# Shaping a nanobody interface against a YCII-related protein

The target is a YCII-related domain-containing protein from Actinomycetes, possibly a single domain of it: MKYMILIQSNPQFLERWQALPEEQRERFGRDHRALSAELAEAGELVASEGLADPALAKRVTVAAGQTMISDGPFAESKEHLAGFLLVDCESEDRALAIAARVPDAVWGLVEVRPVLDLSAWDM

The starting binder is a nanobody: QWQLVESGGGLVQAGGSLRLSCTASGFTISLYDMGWYRQTAGNEREWVAFITPSGSTYYADSVKGRFTISRDNAKNTVYLQMNSLKPEDTAVYYCAALILFPGGTSWGQGTPVTVSS

Here is the predicted structure of the unmutated complex.
């Protein structure tokens, strides 16, 4: 069963993270890498990526056959996706246990969402 | 290989100014938060300033109003303009590329700054 572990960010978190003592920032990074390595070794890590700052986002609209591109993310979002882990694991309880080990979870920035299984869908 | 190379450090009298530069190679700074840190002997590196890809800037209280961080993505370079320097600003200054996910920091070699009274 596949789950998306979505890691969010906001300006308040970014400011606090940047101001952490060097030892704590290094531990944050080590914990992330250790978790990913463990999941890969267990065959549970399907994919993991980080995203650039939302200011670099482009919004794309097509109207009357014309493509229109606007700078910046969709408005009014307080949280912006910073990265994700796509996991394939036995249960939602396992996915939640994995998410609890993501360092960002201490800051309330981690969301787990099941991935739709469309393999049996007859189109 | 990611590299960050600082320059512009040196000896300056109190009240003076210096402009530090940090040029990146092996990656483009446009995607990353970039920062300046400083270190005195026997201490951990202390955060000084950082700048986001959007150009938002943040400063430690000890340098606010005196230092200005900026970026020139076309030159792959980050700057720290240091004005009204004090002897307490004496340190080795490090440029950093900050990686929020999965978490990490890429450091330059450092450029020494000495502010004489």
């Amino acid at each position: 069963m596949k789950y998306m572990i979505l890691i969010q960010s906001n300006p308040q978190f970014l400011e606090r993270w940047q101001a952490l003592p060097e030892e704590q920032r290094e531990r944050f990074g080590r914990d992330h890498r250790a978790l990913s390595a463990e999941l890969a070794e267990a065959g549970e890590l399907v994919a993991s990526e980080g995203l650039a700052d939302p200011a670099l986002a482009k919004r794309v609209t097509v109207a009357a056959g014309q493509t229109m591109i606007s700078d910046g993310p969709f408005a009014e979002s307080k949280e912006h996706l910073a990265g994700f882990l796509l996991v394939d694991c036995e249960s939602e309880d396992r996915a939640l246990a994995i998410a609890a080990r993501v360092p960002d979870a201490v800051w309330g920035l981690v969301e787990v969402r099941p991935v739709l299984d469309l393999s049996a869908w007859d189109m | 290989q990611w590299q960050l190379v600082e320059s512009g450090g040196g000896l300056v009298q109190a009240g003076g100014s210096l402009r530090l530069s940090c040029t990146a190679s092996g990656f483009t700074i446009s995607l990353y938060d970039m920062g300046w840190y400083r270190q005195t002997a026997g201490n951990e590196r202390e955060w000084v300033a950082f700048i986001t890809p959007s150009g938002s800037t943040y400063y430690a209280d000890s340098v606010k109003g005196r230092f200005t961080i900026s970026r020139d993505n076309a030159k792959n370079t980050v700057y720290l303009q240091m004005n009204s320097l004090k002897p307490e600003d004496t340190a080795v200054y490090y440029c950093a590329a900050l990686i929020l996910f999965p978490g990490g920091t890429s450091w330059g070699q450092g450029t020494p700054v000495t502010v004489s009274s």

All structures and binding outcomes here are computed predictions, not measurements. Residues are numbered sequentially along each chain, without an antibody numbering scheme.

In the binder's CDR3 loop, Phe101 lies against target strand residues Ile7, Glu49, Gly50 and Leu85, and against helical His32. CDR2 touches target Leu14, Glu15, Gln18, Asp53 and Leu56. The framework also participates: binder Arg45 forms a salt bridge with target Glu22, and binder Tyr37 hydrogen-bonds to the backbone of target Gln18.

Each candidate is built from, and compared with, the parent sequence, meaning the best design so far.

## 1. Pro53Ile and Thr105Asp

With Pro53Ile and Thr105Asp, predicted binding is reduced. In the parent, CDR2 Pro53 rests on target Asp53 and Leu56, while Thr105 grazes target Arg25. The candidate cannot be placed reliably, so its contacts are unknown. Losing proline's ring may loosen CDR2.

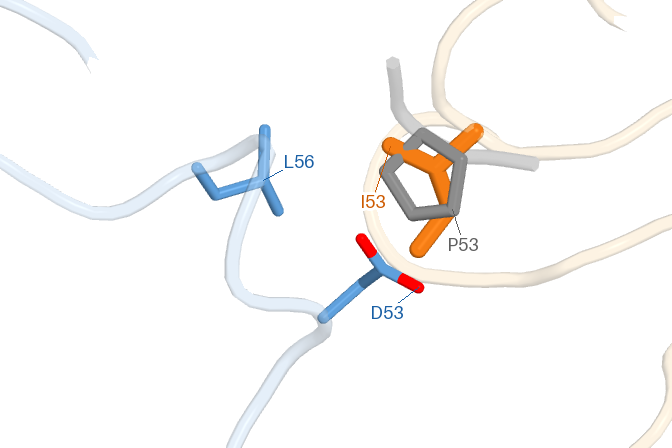
Pro53Ile beside target Asp53 and Leu56, with the old side chain gray, the new one orange and target residues blue. The close-ups each come from a single predicted structure, whose polar contacts are dashed; the discussion ignores those that don't recur across predictions.

## 2. Leu98Phe, Leu100Phe and Pro102Gly

Together, Leu98Phe, Leu100Phe and Pro102Gly are predicted to impair binding. Both CDR3 leucines originally touch target Trp17, Leu98 only lightly, and Pro102 meets target His32 and Arg33. No dependable arrangement emerges, perhaps because the loop becomes both bulkier and more flexible.

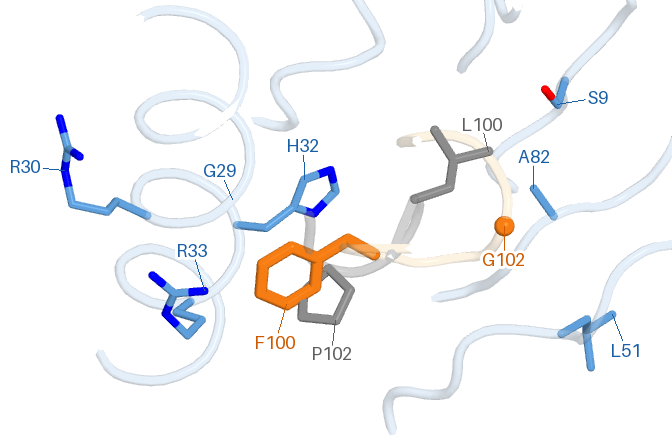
Leu100Phe and Pro102Gly, with target Ser9, His32 and Arg33.

## 3. Thr52Ser and Phe101Trp

Thr52Ser with Phe101Trp is expected to reduce affinity. Binder Thr52 only brushes target Asp53, whereas Phe101 sits against the target's strands. Tryptophan may fit that surface less well, although its placement is uncertain.

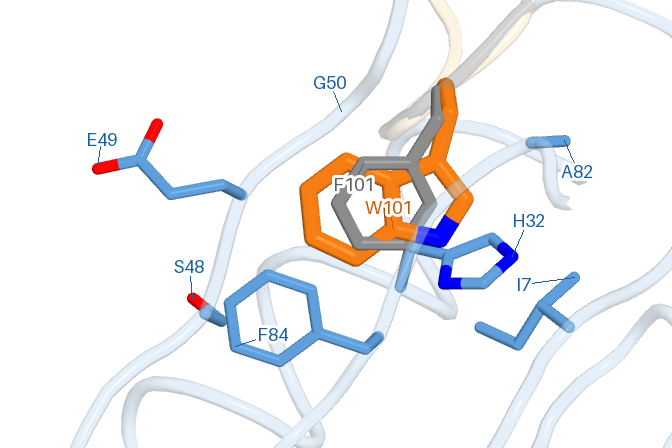
Phe101Trp, with target Ile7, His32 and Gly50.

## 4. Pro53Tyr and Phe101Asn

The replacements Pro53Tyr and Phe101Asn reduce predicted binding and leave the interface unresolved. Small, polar asparagine is probably a poor substitute for a phenyl ring against target Ile7 and Leu85. Tyrosine may also disturb the fit that proline has against target Leu56.

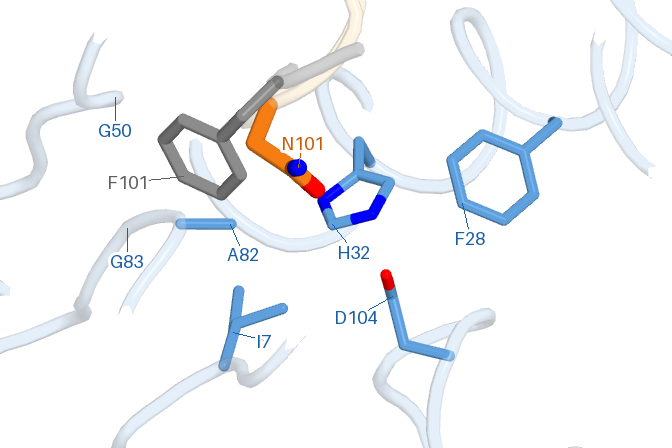
Phe101Asn, with target Ile7, Phe28 and His32.

## 5. Tyr58His and Pro102Ser

For Tyr58His with Pro102Ser, predicted binding is reduced. The parent's Tyr58 leans on target Glu15, and its Pro102 on target His32 and Arg33. A smaller ring and a freer backbone could weaken both patches, but no trustworthy new contacts confirm this.

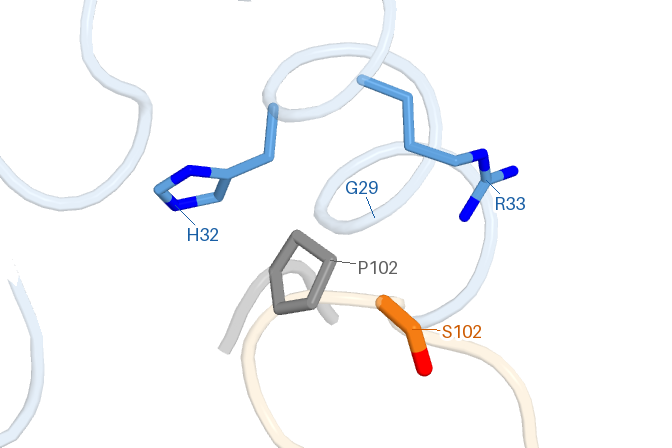
Pro102Ser, with target Gly29, His32 and Arg33.

## 6. Ile99Glu and Phe101Met

Combining Ile99Glu and Phe101Met is predicted to impair binding, and the binder's position becomes uncertain. Glutamate brings charge where Ile99 skims target Trp17. Methionine remains hydrophobic but lacks phenylalanine's flat ring, suggesting that shape may matter on the target's strands.

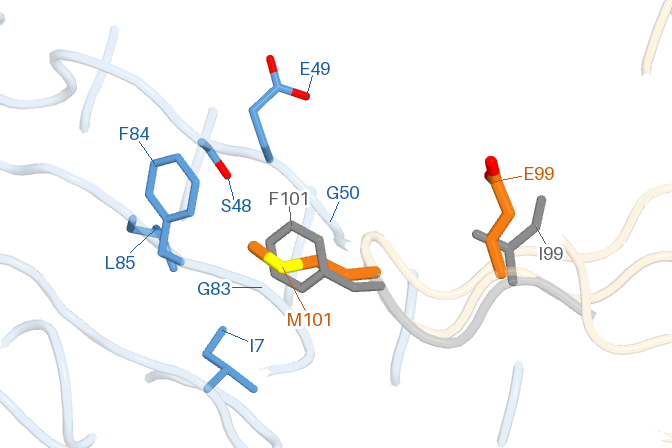
Phe101Met and Ile99Glu, with target Ile7, Gly50 and Leu85.

## 7. Ser30Tyr, Pro53Lys and Leu98Tyr

Ser30Tyr, Pro53Lys and Leu98Tyr are jointly expected to reduce affinity. Originally, Ser30 grazes target Leu56, Pro53 rests against it, and Leu98 brushes target Trp17 and Gln18. Lysine could in principle pair with target Asp53, but no reliable complex supports that salt bridge.

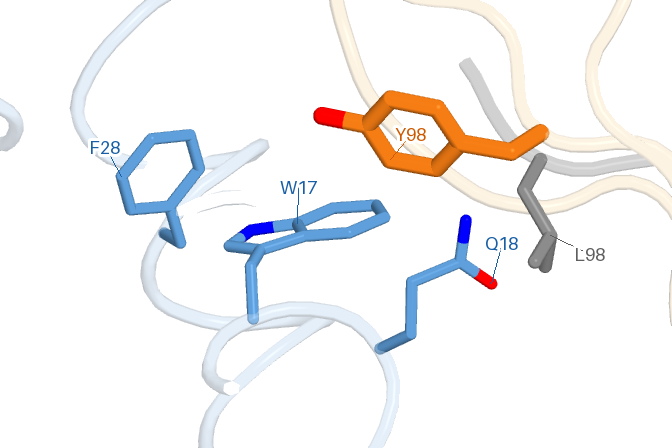
Leu98Tyr overlaid on the parent's pose, with target Trp17, Gln18 and Phe28.

## 8. Asp33His, Phe50Leu and Gly103Asp

With Asp33His, Phe50Leu and Gly103Asp, predicted binding is reduced. In the parent, Asp33 lies near the like-charged target Asp53, Phe50 covers target Leu14, Glu15 and Gln18, and Gly103 makes a backbone hydrogen bond to target Arg33. The new geometry is unclear, but the other replacements may outweigh any relief of repulsion.

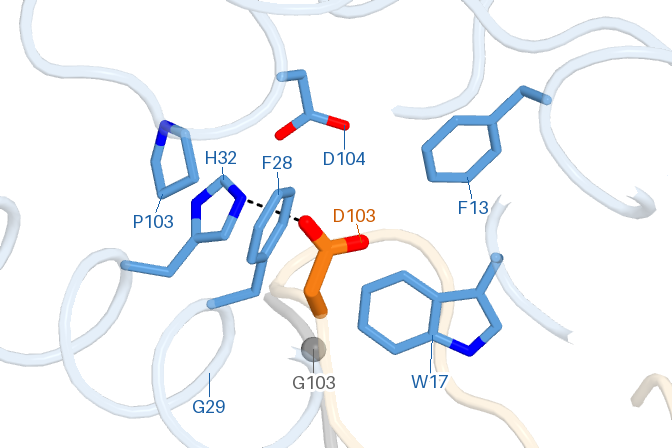
Gly103Asp, with target Trp17, Phe28 and His32.

## 9. Ser54Ala and Pro102His

Ser54Ala plus Pro102His is predicted to impair binding, with no well-defined docking. Binder Ser54 has only marginal contact with target Asp53 and Ala55, so losing proline against target His32 and Arg33 is a plausible, though unisolated, cause.

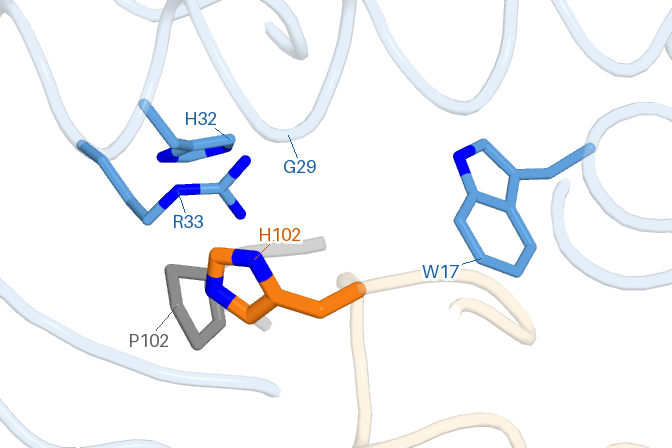
Pro102His overlaid on the parent's pose, with target His32 and Arg33.

## 10. Leu100Ile and Pro102Ala

The pair Leu100Ile and Pro102Ala is expected to reduce affinity. Isoleucine shifts the branch of a side chain resting on target Trp17, while alanine removes the ring beside target His32. The resulting contacts are uncertain, but staying nonpolar appears insufficient.

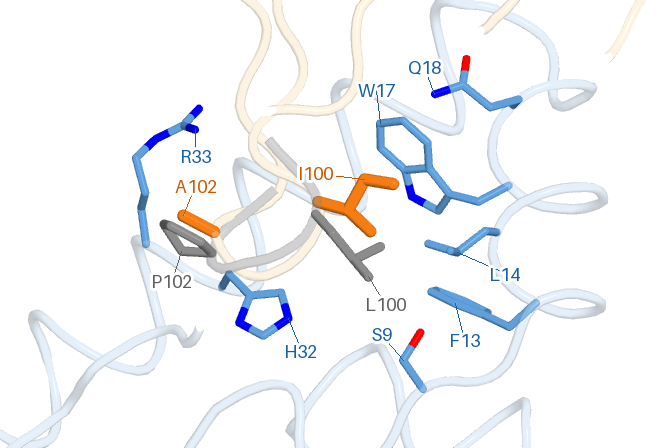
Leu100Ile and Pro102Ala, with target Leu14, Trp17 and His32.

## 11. Ile99Asp and Thr105Glu

After Ile99Asp and Thr105Glu, predicted binding is reduced, and the starting design remains the parent sequence. The original residues lightly touch target Trp17 and Arg25, respectively. Carboxylates may be costly to pull out of water here, though no credible placement is available to check this.

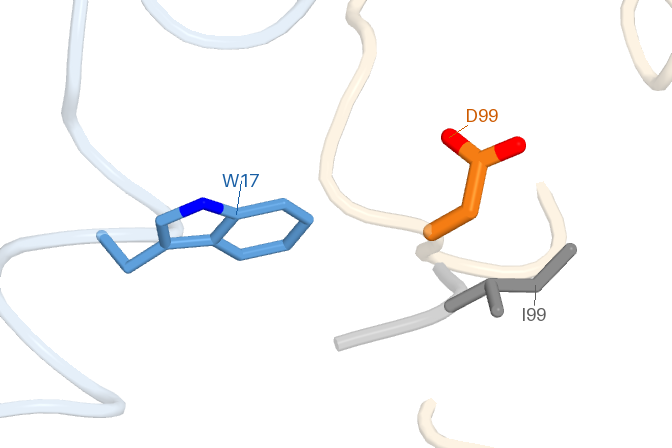
Ile99Asp overlaid on the parent's pose, with target Trp17.

## 12. Ser54Gly and Gly103Pro

Ser54Gly with Gly103Pro is predicted to improve binding. Binder position 54 still only grazes target Asp53 and Ala55. Position 103 trades its backbone hydrogen bond to target Arg33 for packing against target Trp17, Phe28, Gly29 and His32. Binder Tyr37 also gains a hydrogen bond to target Gln18. Proline plausibly adds nonpolar surface while stiffening CDR3, although its effect is not isolated. Both replacements carry forward.

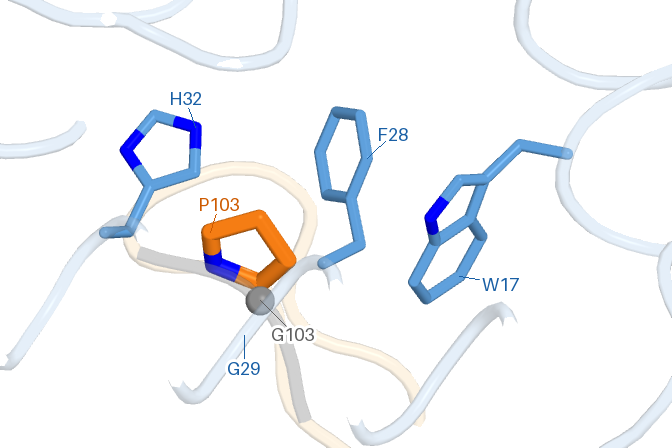
Gly103Pro, with target Trp17, Phe28, Gly29 and His32.

## 13. Phe50His and Leu98Phe

Phe50His and Leu98Phe together reduce predicted binding. His50 hydrogen-bonds to target Gln18 but gives up phenylalanine's packing against target Leu14 and Glu15. Binder position 98, already resting on target Gln18, extends to Trp17. The lost packing may outweigh these gains, and the parent stands.

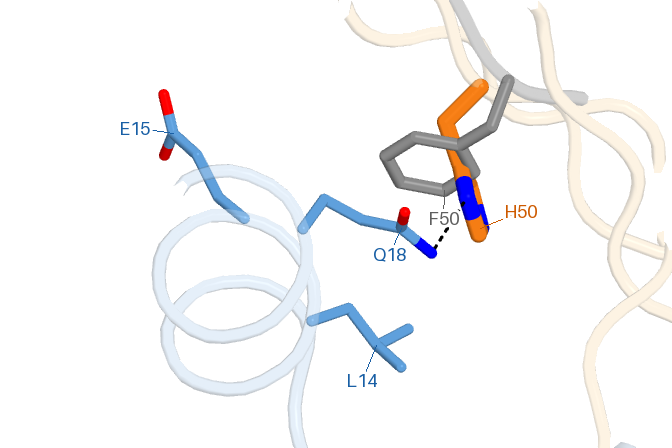
Phe50His, with target Leu14, Glu15 and Gln18.

## 14. Leu98Tyr and Phe101Asp

With Leu98Tyr and Phe101Asp, predicted binding is greatly reduced, and no convincing complex emerges. The parent's Leu98 meets target Gln18, while its Phe101 nestles among target Ile7, His32, Glu49, Gly50, Gly83 and Leu85. Aspartate would put negative charge on a partly hydrophobic surface beside a glutamate, probably a severe mismatch.

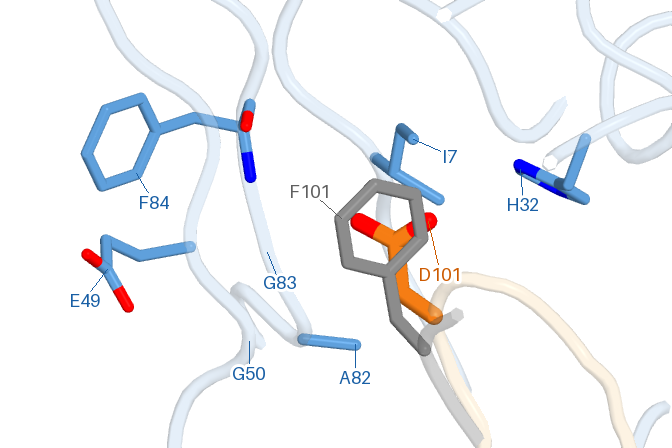
Phe101Asp, with target Ile7, His32 and Glu49.

## 15. Leu31Ile, Asp33Tyr and Leu98Phe

The combination of Leu31Ile, Asp33Tyr and Leu98Phe is expected to enhance affinity. In CDR1, Ile31 settles against target Leu56, which leucine only brushes. Tyr33 replaces a likely repulsion from target Asp53 with a hydrogen bond, and lies against both that residue and target Leu14. Phe98 adds contact with target Trp17, as it does in candidate 13, so that contact alone does not ensure a gain. All three enter the parent sequence.

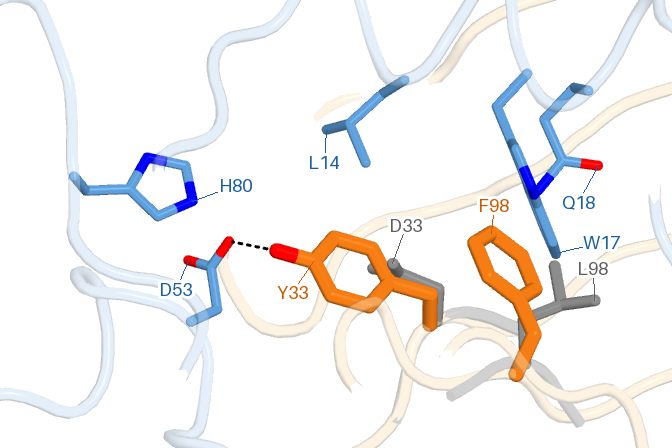
Asp33Tyr and Leu98Phe, with target Leu14, Trp17, Gln18 and Asp53.

## 16. Phe50His and Gly104Leu

Phe50His with Gly104Leu is predicted to improve binding greatly. His50 again hydrogen-bonds to target Gln18 and loses Glu15, but now retains target Leu14. Leu104 grazes target Arg33, whereas glycine has no steady contact.

Elsewhere, binder Glu44 exchanges a like-charge encounter with target Glu23 for a hydrogen bond to its backbone, and binder Arg45 gains a backbone hydrogen bond with target Arg25. Binder Tyr37 loses its packing against that arginine, and Phe98 shifts from target Trp17 to Leu14. The contrast with candidate 13 may reflect histidine's new surroundings, including Tyr33, or an effect of Leu104 that its light contact does not explain. Both replacements are kept.

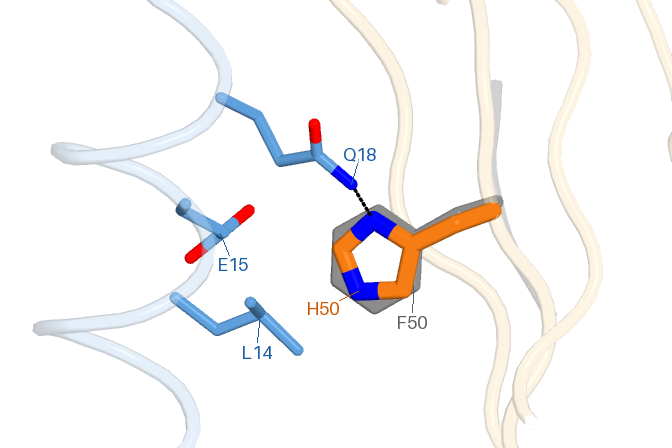
Phe50His, with target Leu14, Glu15 and Gln18.

## 17. His50Phe and Pro103Gly

The reversions His50Phe and Pro103Gly are expected to reduce affinity sharply. Phe50 regains target Glu15 but cannot hydrogen-bond to Gln18, and Gly103 merely skims target Trp17, Arg25, Phe28 and Gly29. Binder Tyr37 and Trp47 gain hydrogen bonds, but Glu44 and Arg45 lose their recently acquired ones, and Tyr58 leaves target Pro11. This supports keeping His50 and Pro103 without separating their contributions.

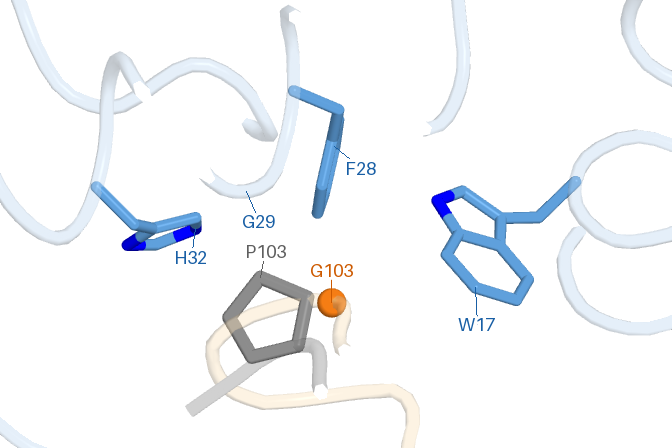
Pro103Gly, with target Trp17, Phe28, Gly29 and His32.

## What this target wants from a binder

Candidate 16 is the best overall, with predicted binding greatly improved over the start. It carries Leu31Ile, Asp33Tyr, Phe50His, Ser54Gly, Leu98Phe, Gly103Pro and Gly104Leu.

Final sequence: QWQLVESGGGLVQAGGSLRLSCTASGFTISIYYMGWYRQTAGNEREWVAHITPGGSTYYADSVKGRFTISRDNAKNTVYLQMNSLKPEDTAVYYCAAFILFPPLTSWGQGTPVTVSS

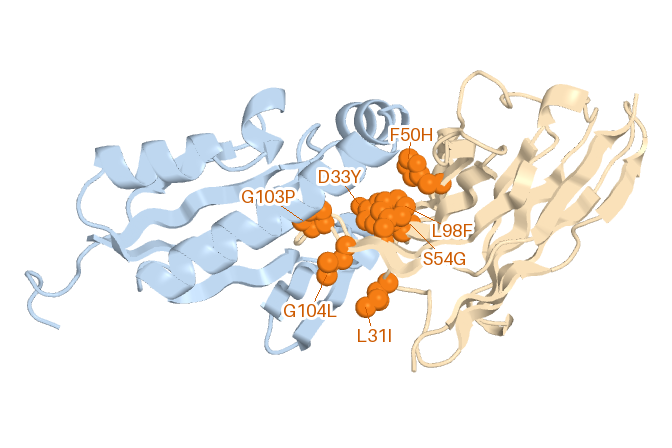
The final complex, with the target pale blue, the binder pale orange and side chains that differ from the start as orange spheres.

The predictions favor a nonpolar CDR3, with Phe101 on the target's strands, compact Pro103 against target Phe28, Gly29 and His32, and Phe98 and Leu100 on target Leu14. Nearby, they favor rings that both pack and hydrogen-bond: Tyr33 facing target Asp53 and, in this setting, His50 facing target Gln18. Binder Ile31 and Pro53 supply nonpolar cover for target Leu56. Aromatic Tyr37, Trp47 and Tyr58 line the target's helix from Pro11 to Gln18, while framework Glu44 and Arg45 make polar contacts around target Glu22.

The predictions disfavor adding acidic residues to CDR3 and replacing binder Pro53, Phe101 or Pro102. Every candidate changes several positions, so these preferences are inferred from combinations of replacements.